# Designing a nanobody against HypA

The target is the hydrogenase maturation factor HypA from Synechococcus sp., a member of a family that helps deliver nickel to hydrogenases.

Target sequence: MHETDMTRALIQTLRDWWQSQPGQPQIARVHLVVGQFTCVEPASLTFAYAAQTQGTFLQGSQLVIRETPLIAYCHPCGQEYKPEIGRRYACPNCGSPMEEIRSGRELKIDYIEIDYIECSTNFTPPAQPEVA

The binder is a 122-residue nanobody. Starting sequence: QVQLQESGGGSVQPGGSLTLSCAASGYTDDIYRIGWFRQAPGKENEGVAAIRMSDDATTYADSVKGRFTISRDNAKDTVYLRMNSLKPEDTAIYYCASPNRFVSPNERAVYWGQGTQVTVSS

A model of the two together, with the target as the first chain:
Amino acid sequence: MHETDMTRALIQTLRDWWQSQPGQPQIARVHLVVGQFTCVEPASLTFAYAAQTQGTFLQGSQLVIRETPLIAYCHPCGQEYKPEIGRRYACPNCGSPMEEIRSGRELKIDYIEIDYIECSTNFTPPAQPEVA
Amino acid sequence: QVQLQESGGGSVQPGGSLTLSCAASGYTDDIYRIGWFRQAPGKENEGVAAIRMSDDATTYADSVKGRFTISRDNAKDTVYLRMNSLKPEDTAIYYCASPNRFVSPNERAVYWGQGTQVTVSS
Repeated sequence: MHETDMTRALIQTLRDWWQSQPGQPQIARVHLVVGQFTCVEPASLTFAYAAQTQGTFLQGSQLVIRETPLIAYCHPCGQEYKPEIGRRYACPNCGSPMEEIRSGRELKIDYIEIDYIECSTNFTPPAQPEVA
Repeated sequence: QVQLQESGGGSVQPGGSLTLSCAASGYTDDIYRIGWFRQAPGKENEGVAAIRMSDDATTYADSVKGRFTISRDNAKDTVYLRMNSLKPEDTAIYYCASPNRFVSPNERAVYWGQGTQVTVSS
């Protein structure tokens, strides 16, 4: 998956969420979890994000990436191991092929940091909370 | 999750005073700002006043400057709106609201209270 296309999808997800929020909050930072087995380069994502957010509701926001390691589980040995990405994926103890991945495939928004602007007379919150 | 409860509403004559309270409970460590909003019958909600919890910086709508004062109790998660020189046009349901600074994509960015009625009439 090309980092430019992934960034576009991320921004669309953020736009959908942002449009559903009362007051359409100002986003300061977007925290993303990216696994090593996704073949995604964090620096390329960050560059694409900065370029694609110019002039949008994400103007001035920062993409913050936490990487997760590739960790597999060997059922015959009953233990976790770290495959050598690009070289060897089988269990180093028994040679069983990699079948269960415990970490390293993540590509998700962890959380969003919001910075609220000062109160304005033009700020319109959502409808009153539902009364039971 | 944060819960907000307004109190202190009621009926007063023009020129009178009321103090509203907004008590926050639950997981309050992420409370960044608390703001007061009001909605009169047939009108849109408007922002009234807000206070930033880190430094007590305050903001007011032009329509209430000099008459309303927002403050908070440093020992409790309670914010006050002292309303002086009340006018009939201040009649509304008053809500407090708190933005959630750290939000999962499936969550609301703002917590709202239930509202408290303020009526200013002769």

The site of interest on HypA includes a helix bearing T13, W17 and S20, the loop after it with Q21, P22 and P25, and a strand from I109 to I114. It continues through Y116 and a short helical turn into the proline-rich tail, N122 to A132. Both chains are numbered sequentially, so nanobody positions do not follow an antibody scheme.

The structures and binding changes described here are a computational model's predictions, not experimental observations. Each candidate is built on the best design so far and compared with it. Mutations are always in the nanobody, which at the outset has no reliably modelled position on HypA.

## The middle of CDR3

The first candidate, P105R, replaces a rigid proline that has no assignable contacts with a long, positively charged side chain. The predicted effect on affinity is detrimental. The complex remains poorly defined, so no particular contact can be blamed, and the proline stays.

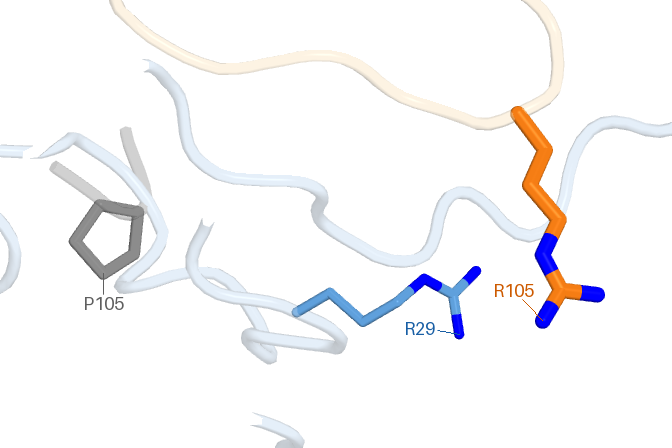
P105R near target R29, with the old binder laid onto the new pose, the old side chain in gray, the new one in orange and the target in blue. These views use one predicted model apiece and draw its polar contacts as dashes; some don't hold up in repeat predictions, and the text doesn't count them.

F102W enlarges an aromatic residue whose partners are unknown. Should the binder carry it, its affinity is expected to fall. The tryptophan finds no dependable placement either; extra ring surface presumably helps only where there is room to use it.

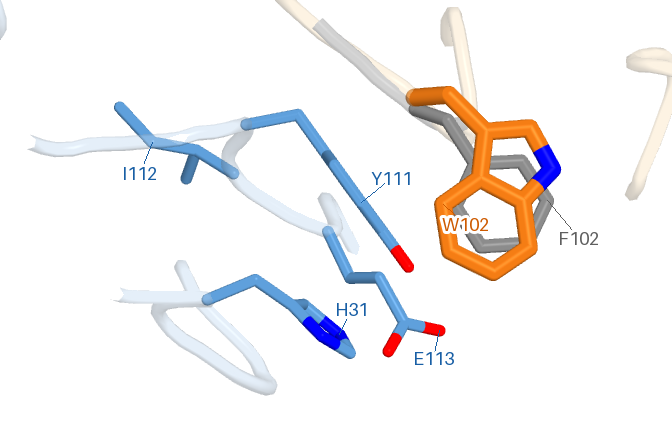
F102W with target H31, Y111, I112 and E113.

Next door, V103M trades a compact, branched side chain, also without known contacts, for a longer and more flexible one. Relative to the best design so far, this is predicted to weaken binding. The pose is still uncertain, but hydrophobic character alone does not seem to be enough here.

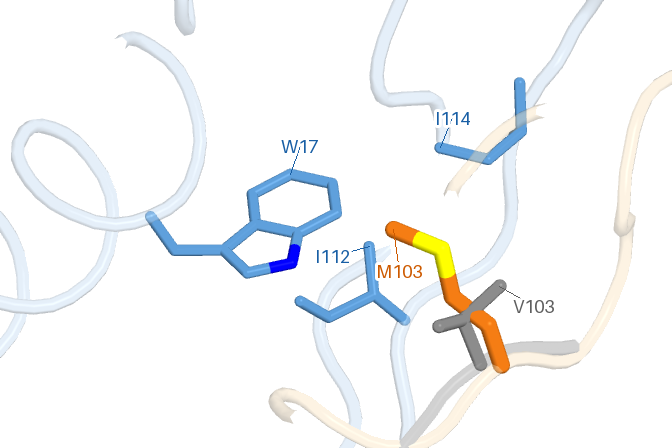
V103M with target W17, I112 and I114.

V103D/E107D puts a charge in place of that valine and shortens a glutamate, neither of which has an established partner. This variant gives a predicted loss of affinity. No clear interface emerges, and the cost cannot be divided between the two mutations.

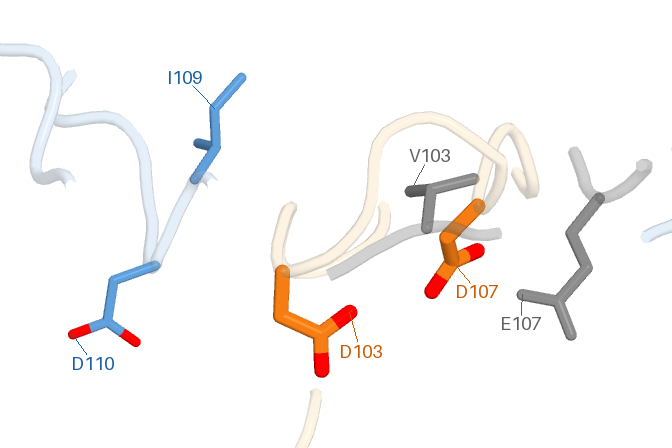
V103D/E107D near target I109 and D110, with the old binder laid onto the new pose.

## Along the length of CDR3

Toward the end of the loop, A109R swaps a small alanine with no defined contacts for a bulky cation. The computed effect on affinity is unfavorable. The position may not accommodate the size or the charge, though the model is too uncertain to say which.

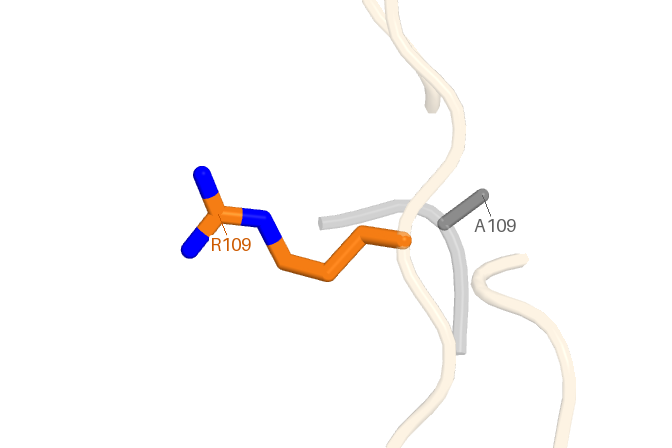
A109R, with the old binder laid onto the new pose and no target residue close enough to draw.

R101G removes an arginine side chain, whose neighbors on HypA are unresolved, and frees the backbone. With this mutation, affinity is expected to drop. Glycine can make a loop more costly to order, but there is no trustworthy structure against which to check that idea.

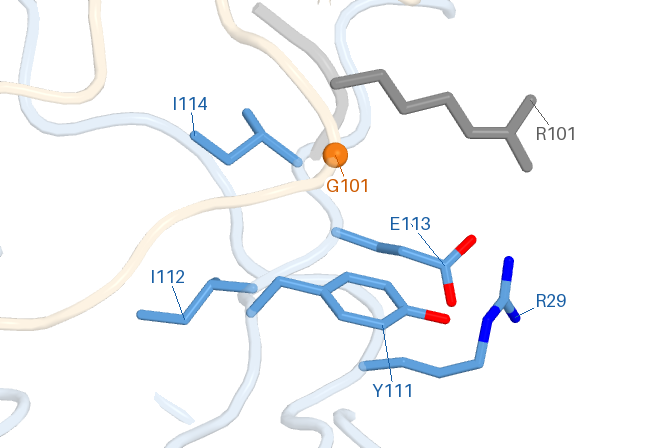
R101G with target R29, Y111, I112, E113 and I114.

F102M keeps position 102 hydrophobic while giving up the ring, which still has no known partner. It is predicted to bind less well than the best design so far. The docking remains ambiguous. Taken with the tryptophan result, this suggests that the particular size and shape of phenylalanine matter.

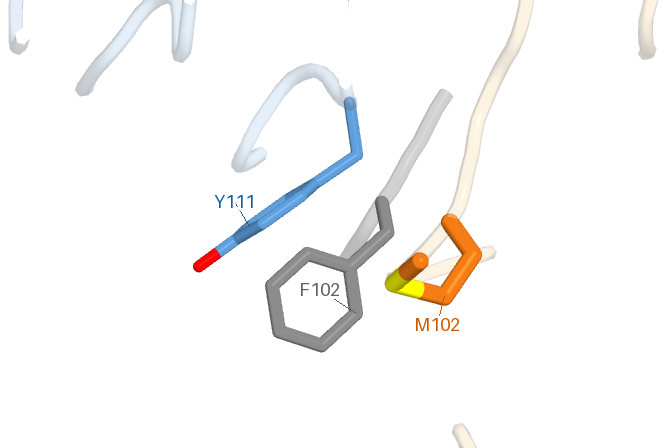
F102M near target Y111, with the old binder laid onto the new pose.

E107S replaces the glutamate, as yet unplaced against HypA, with a small neutral residue. The prediction is a loss of affinity. Serine gains no reliable contacts, so the reason is open, but this time the cost belongs to position 107 alone.

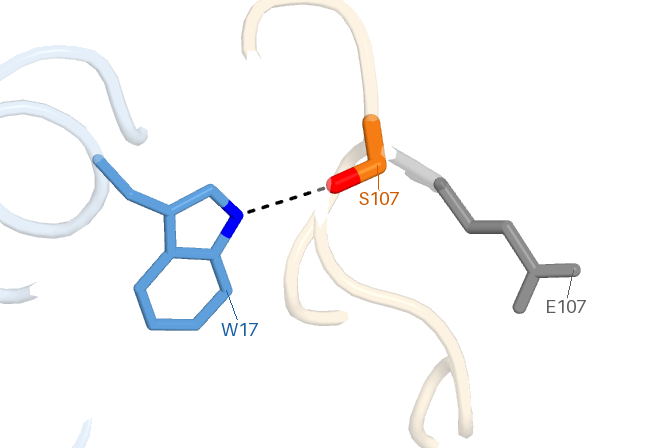
E107S with target W17.

V110I adds one carbon to a branched side chain with no identified contacts. Essentially no effect on affinity is expected. The pose is no clearer, and so conservative a change may simply leave the loop as it was. The valine is kept.

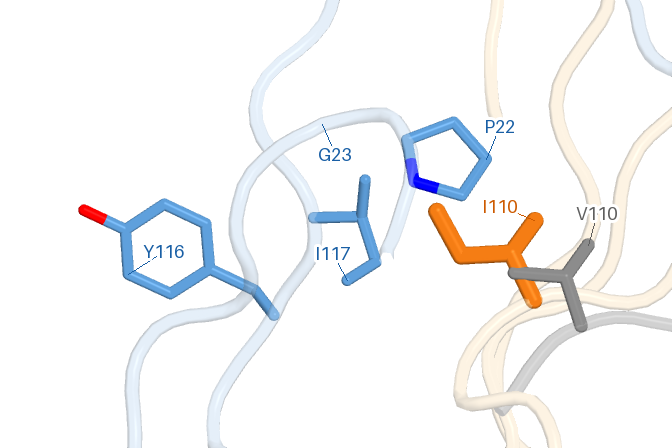
V110I with target P22, G23, Y116 and I117.

P105S exchanges the proline, still without assigned partners, for a small polar residue. If the binder carries it, predicted affinity falls. Again the model cannot settle on an interface. Serine and arginine both lift proline's constraint on the backbone, so that freedom is apparently not sufficient to help.

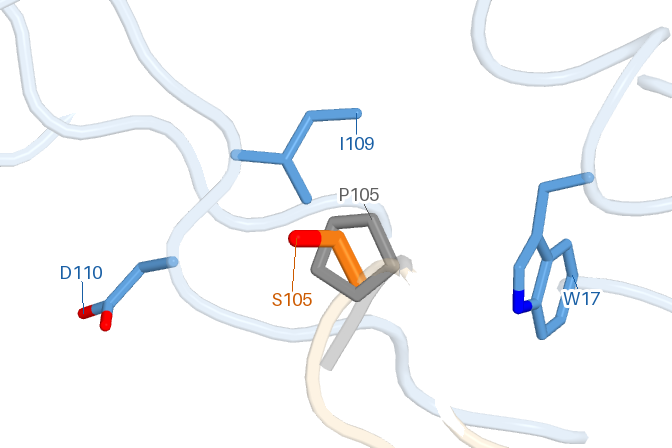
P105S with target W17, I109 and D110.

R101H/E107H replaces two oppositely charged residues, both lacking defined contacts, with histidines. Against the best design so far, the pair is expected to be detrimental to binding. Neither histidine can be placed with confidence, and either or both could be responsible.

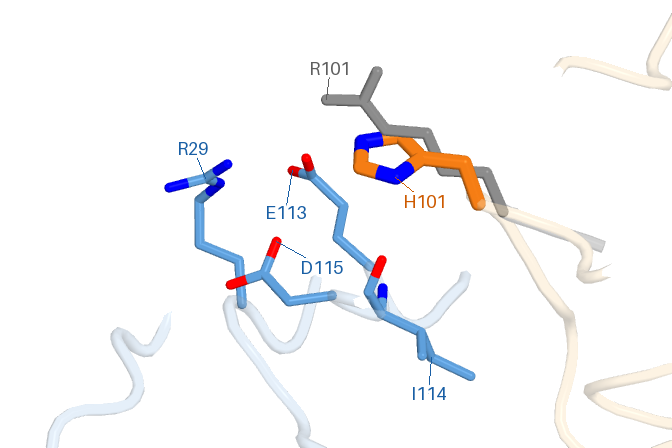
The R101H mutation of this pair, with target R29, E113, I114 and D115.

V103T keeps the shape of the valine, whose surroundings remain unknown, but turns a methyl into a hydroxyl. This candidate shows a predicted decline in affinity. The complex is still unresolved, although the near match in size suggests that added polarity is the problem.

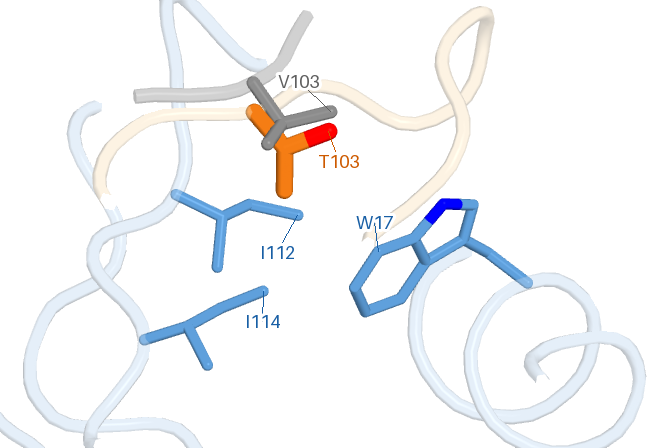
V103T with target W17, I112 and I114.

V103W puts a large aromatic ring in place of the same unplaced valine. Its modelled effect on affinity is detrimental, and it yields no dependable contacts. With methionine, threonine and tryptophan all disfavored, the simplest reading is that position 103 needs to be both compact and nonpolar.

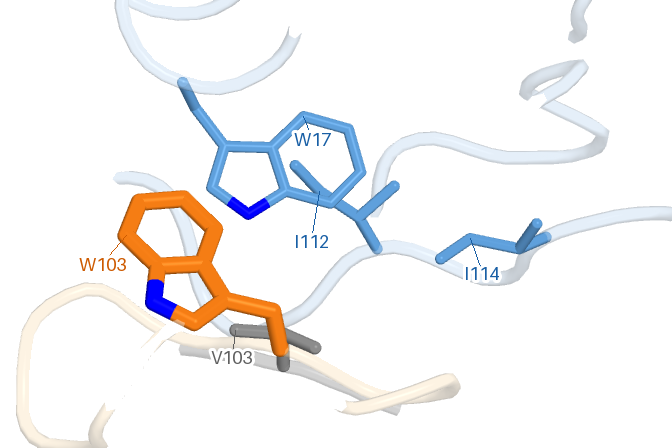
V103W with target W17, I112 and I114.

R101S substitutes a short polar side chain for the arginine, which has no established contacts. A binder with this mutation is expected to hold HypA more weakly. The pose offers no explanation, but glycine and serine both give up arginine's length and charge, so one of those may matter. The starting sequence remains the best design so far.

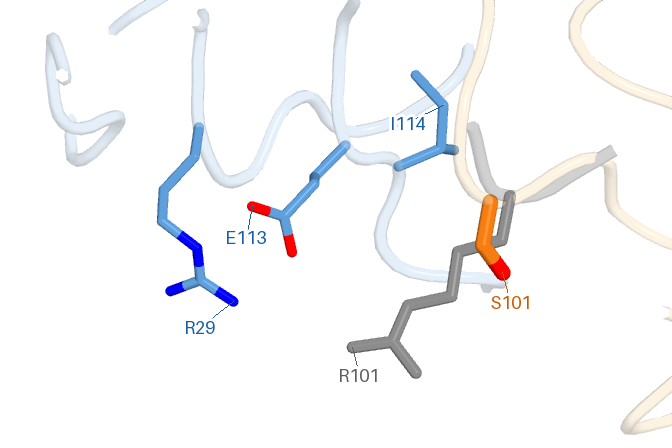
R101S with target R29, E113 and I114.

P105L replaces the proline, with its contacts still undefined, by a branched hydrocarbon side chain. Relative to the best design so far, it is predicted to be beneficial for binding. The nanobody now takes a definable position, with L105 resting against target W17, I109 and I112, where the helix and strand form a hydrophobic patch.

Leucine probably reaches farther into this patch than proline can. Burying it there would also avoid the cost of stripping water from a charge or a hydroxyl, which fits the results for arginine and serine. P105L is carried forward.

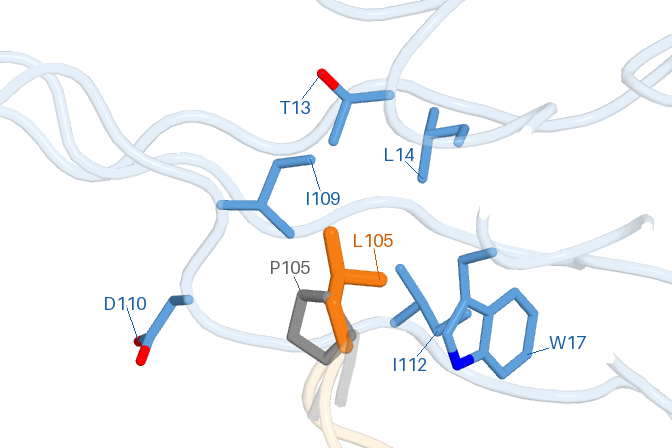
P105L with target T13, L14, W17, I109, D110 and I112.

## CDR1 and the approach to the HypA tail

In the P105L design, the nanobody's R33 donates a hydrogen bond to the backbone of target I117, and both lies against target E118 and forms a salt bridge with it. R33F replaces this arginine with a nonpolar ring. The variant's predicted affinity is about unchanged.

F33 gives up the polar interactions and instead meets target Y116 and F123. Aromatic packing seems to repay roughly what is lost, perhaps because an exposed salt bridge competes with water and is worth less than it looks. With no clear advantage to the swap, R33 stays.

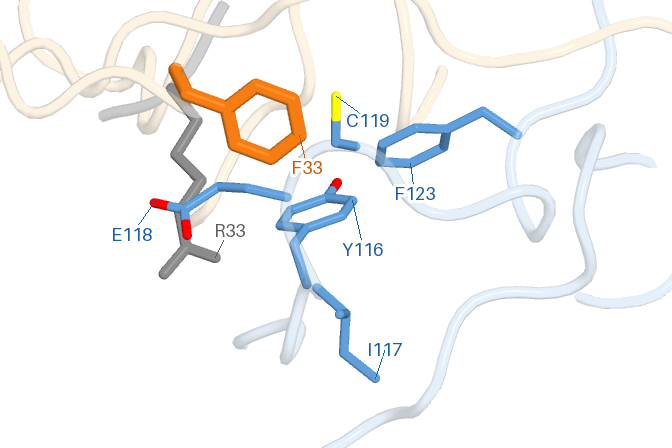
R33F with target Y116, I117, E118, C119 and F123.

## The base of CDR3

P99Y changes a proline near the start of CDR3 that sits against target F123. The predicted effect on affinity is strongly beneficial. Y99 lies against target Y116, and farther along the loop the binder's V103 gains contact with target I114.

The tyrosine offers a broad aromatic face to another aromatic residue. Removing proline also restores a backbone NH and allows more backbone conformations, which may let CDR3 settle along the target strand. The new contact at V103 suggests that the benefit extends beyond the mutated side chain. P99Y joins P105L in the best design so far.

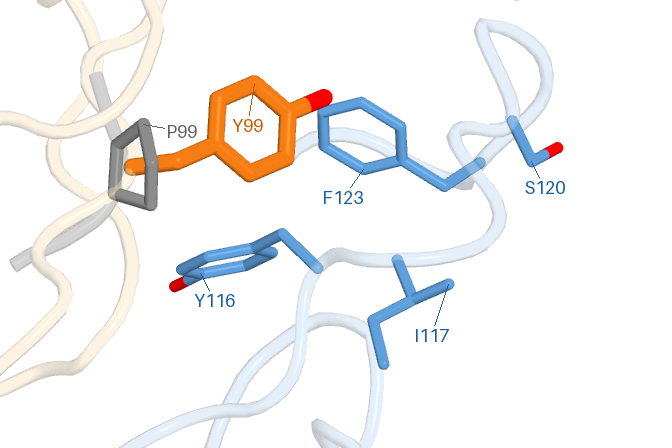
P99Y with target Y116, I117, S120 and F123.

A97I/R108Y alters both sides of the loop. The binder's A97 has no consistent contact with HypA, and its R108 only grazes target Q21. Should the binder carry both mutations, its affinity is predicted to rise.

I97 reaches target P126, while Y108 lies against target Q21 and P22. Elsewhere, the backbone of binder E107 gains a hydrogen bond to target Q21, binder A109 meets target I114, and framework W112 meets target P22. Binder L105 loses its contact with target I112.

Proline rings are good partners for both aliphatic and aromatic side chains, so each mutation plausibly adds useful packing, and the wider changes suggest that the loop shifts a little. Neither mutation is tested alone, so the credit goes to the pair. Both are retained.

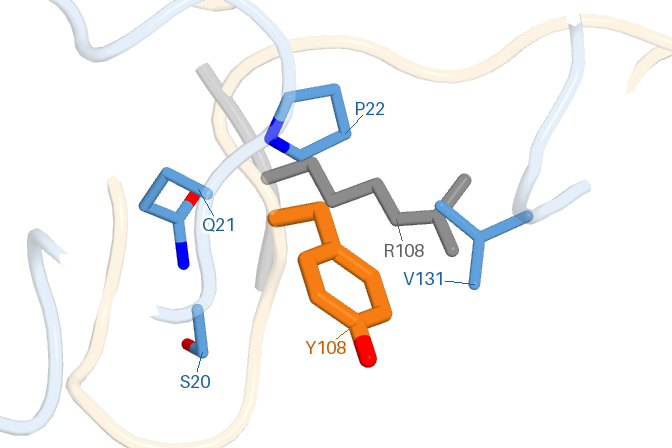
The R108Y mutation of this pair, with target S20, Q21, P22 and V131.

## The whole interface

The best design overall is A97I/P99Y/P105L/R108Y. Its predicted binding is far better than that of the starting nanobody, and its interface is modelled with confidence.

Final sequence: QVQLQESGGGSVQPGGSLTLSCAASGYTDDIYRIGWFRQAPGKENEGVAAIRMSDDATTYADSVKGRFTISRDNAKDTVYLRMNSLKPEDTAIYYCISYNRFVSLNEYAVYWGQGTQVTVSS

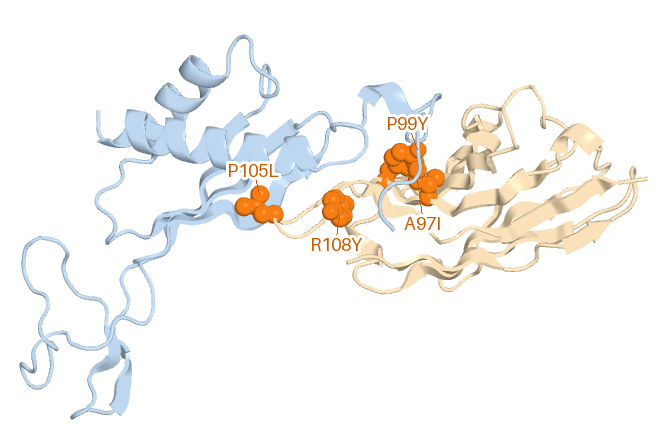
The final complex, with HypA in pale blue, the nanobody in pale orange and the side chains that differ from the start as orange spheres.

## What HypA wants from a binder

The predictions favor a CDR3 that runs alongside the target strand and covers the hydrophobic surface beside it. Binder R101 and V103 pair backbone to backbone with target I114 and I112, respectively. On either side of the loop's turn, the side chains are mostly nonpolar: binder F102 lies on target Y111 and E113, V103 on target W17 and I114, and L105 on target W17 and I109. The preferred residues are phenylalanine at 102, a compact aliphatic at 103 and a larger one at 105.

At the base of the loop, the models favor tyrosine at 99, which joins binder Y32 against target Y116 and hydrogen-bonds to the backbone of target T124. Isoleucine at 97 and tyrosine at 108 are favored as a pair, covering target P126 and the Q21–P22 loop. Binder A109 fits against target P25 and I114, and the backbones of binder E107 and A109 both hydrogen-bond to target Q21.

The HypA tail calls for further nonpolar surface, much of it outside CDR3. Binder A50 and T59 meet target F123, while framework F37 and W112 cover the tail's prolines. Binder N45 and R33 add hydrogen bonds to the tail's backbone, although position 33 tolerated phenylalanine when tested.

The predictions argue against arginine or serine at 105, a longer, bulkier or more polar residue at 103, tryptophan or methionine at 102, and arginine at 109. They also disfavor trimming R101 or E107 to a small side chain. These cautions come from candidates with uncertain poses, so their structural explanations are tentative. Overall, the models favor well-fitted hydrophobic and aromatic side chains on a loop whose backbone can pair with the HypA strand.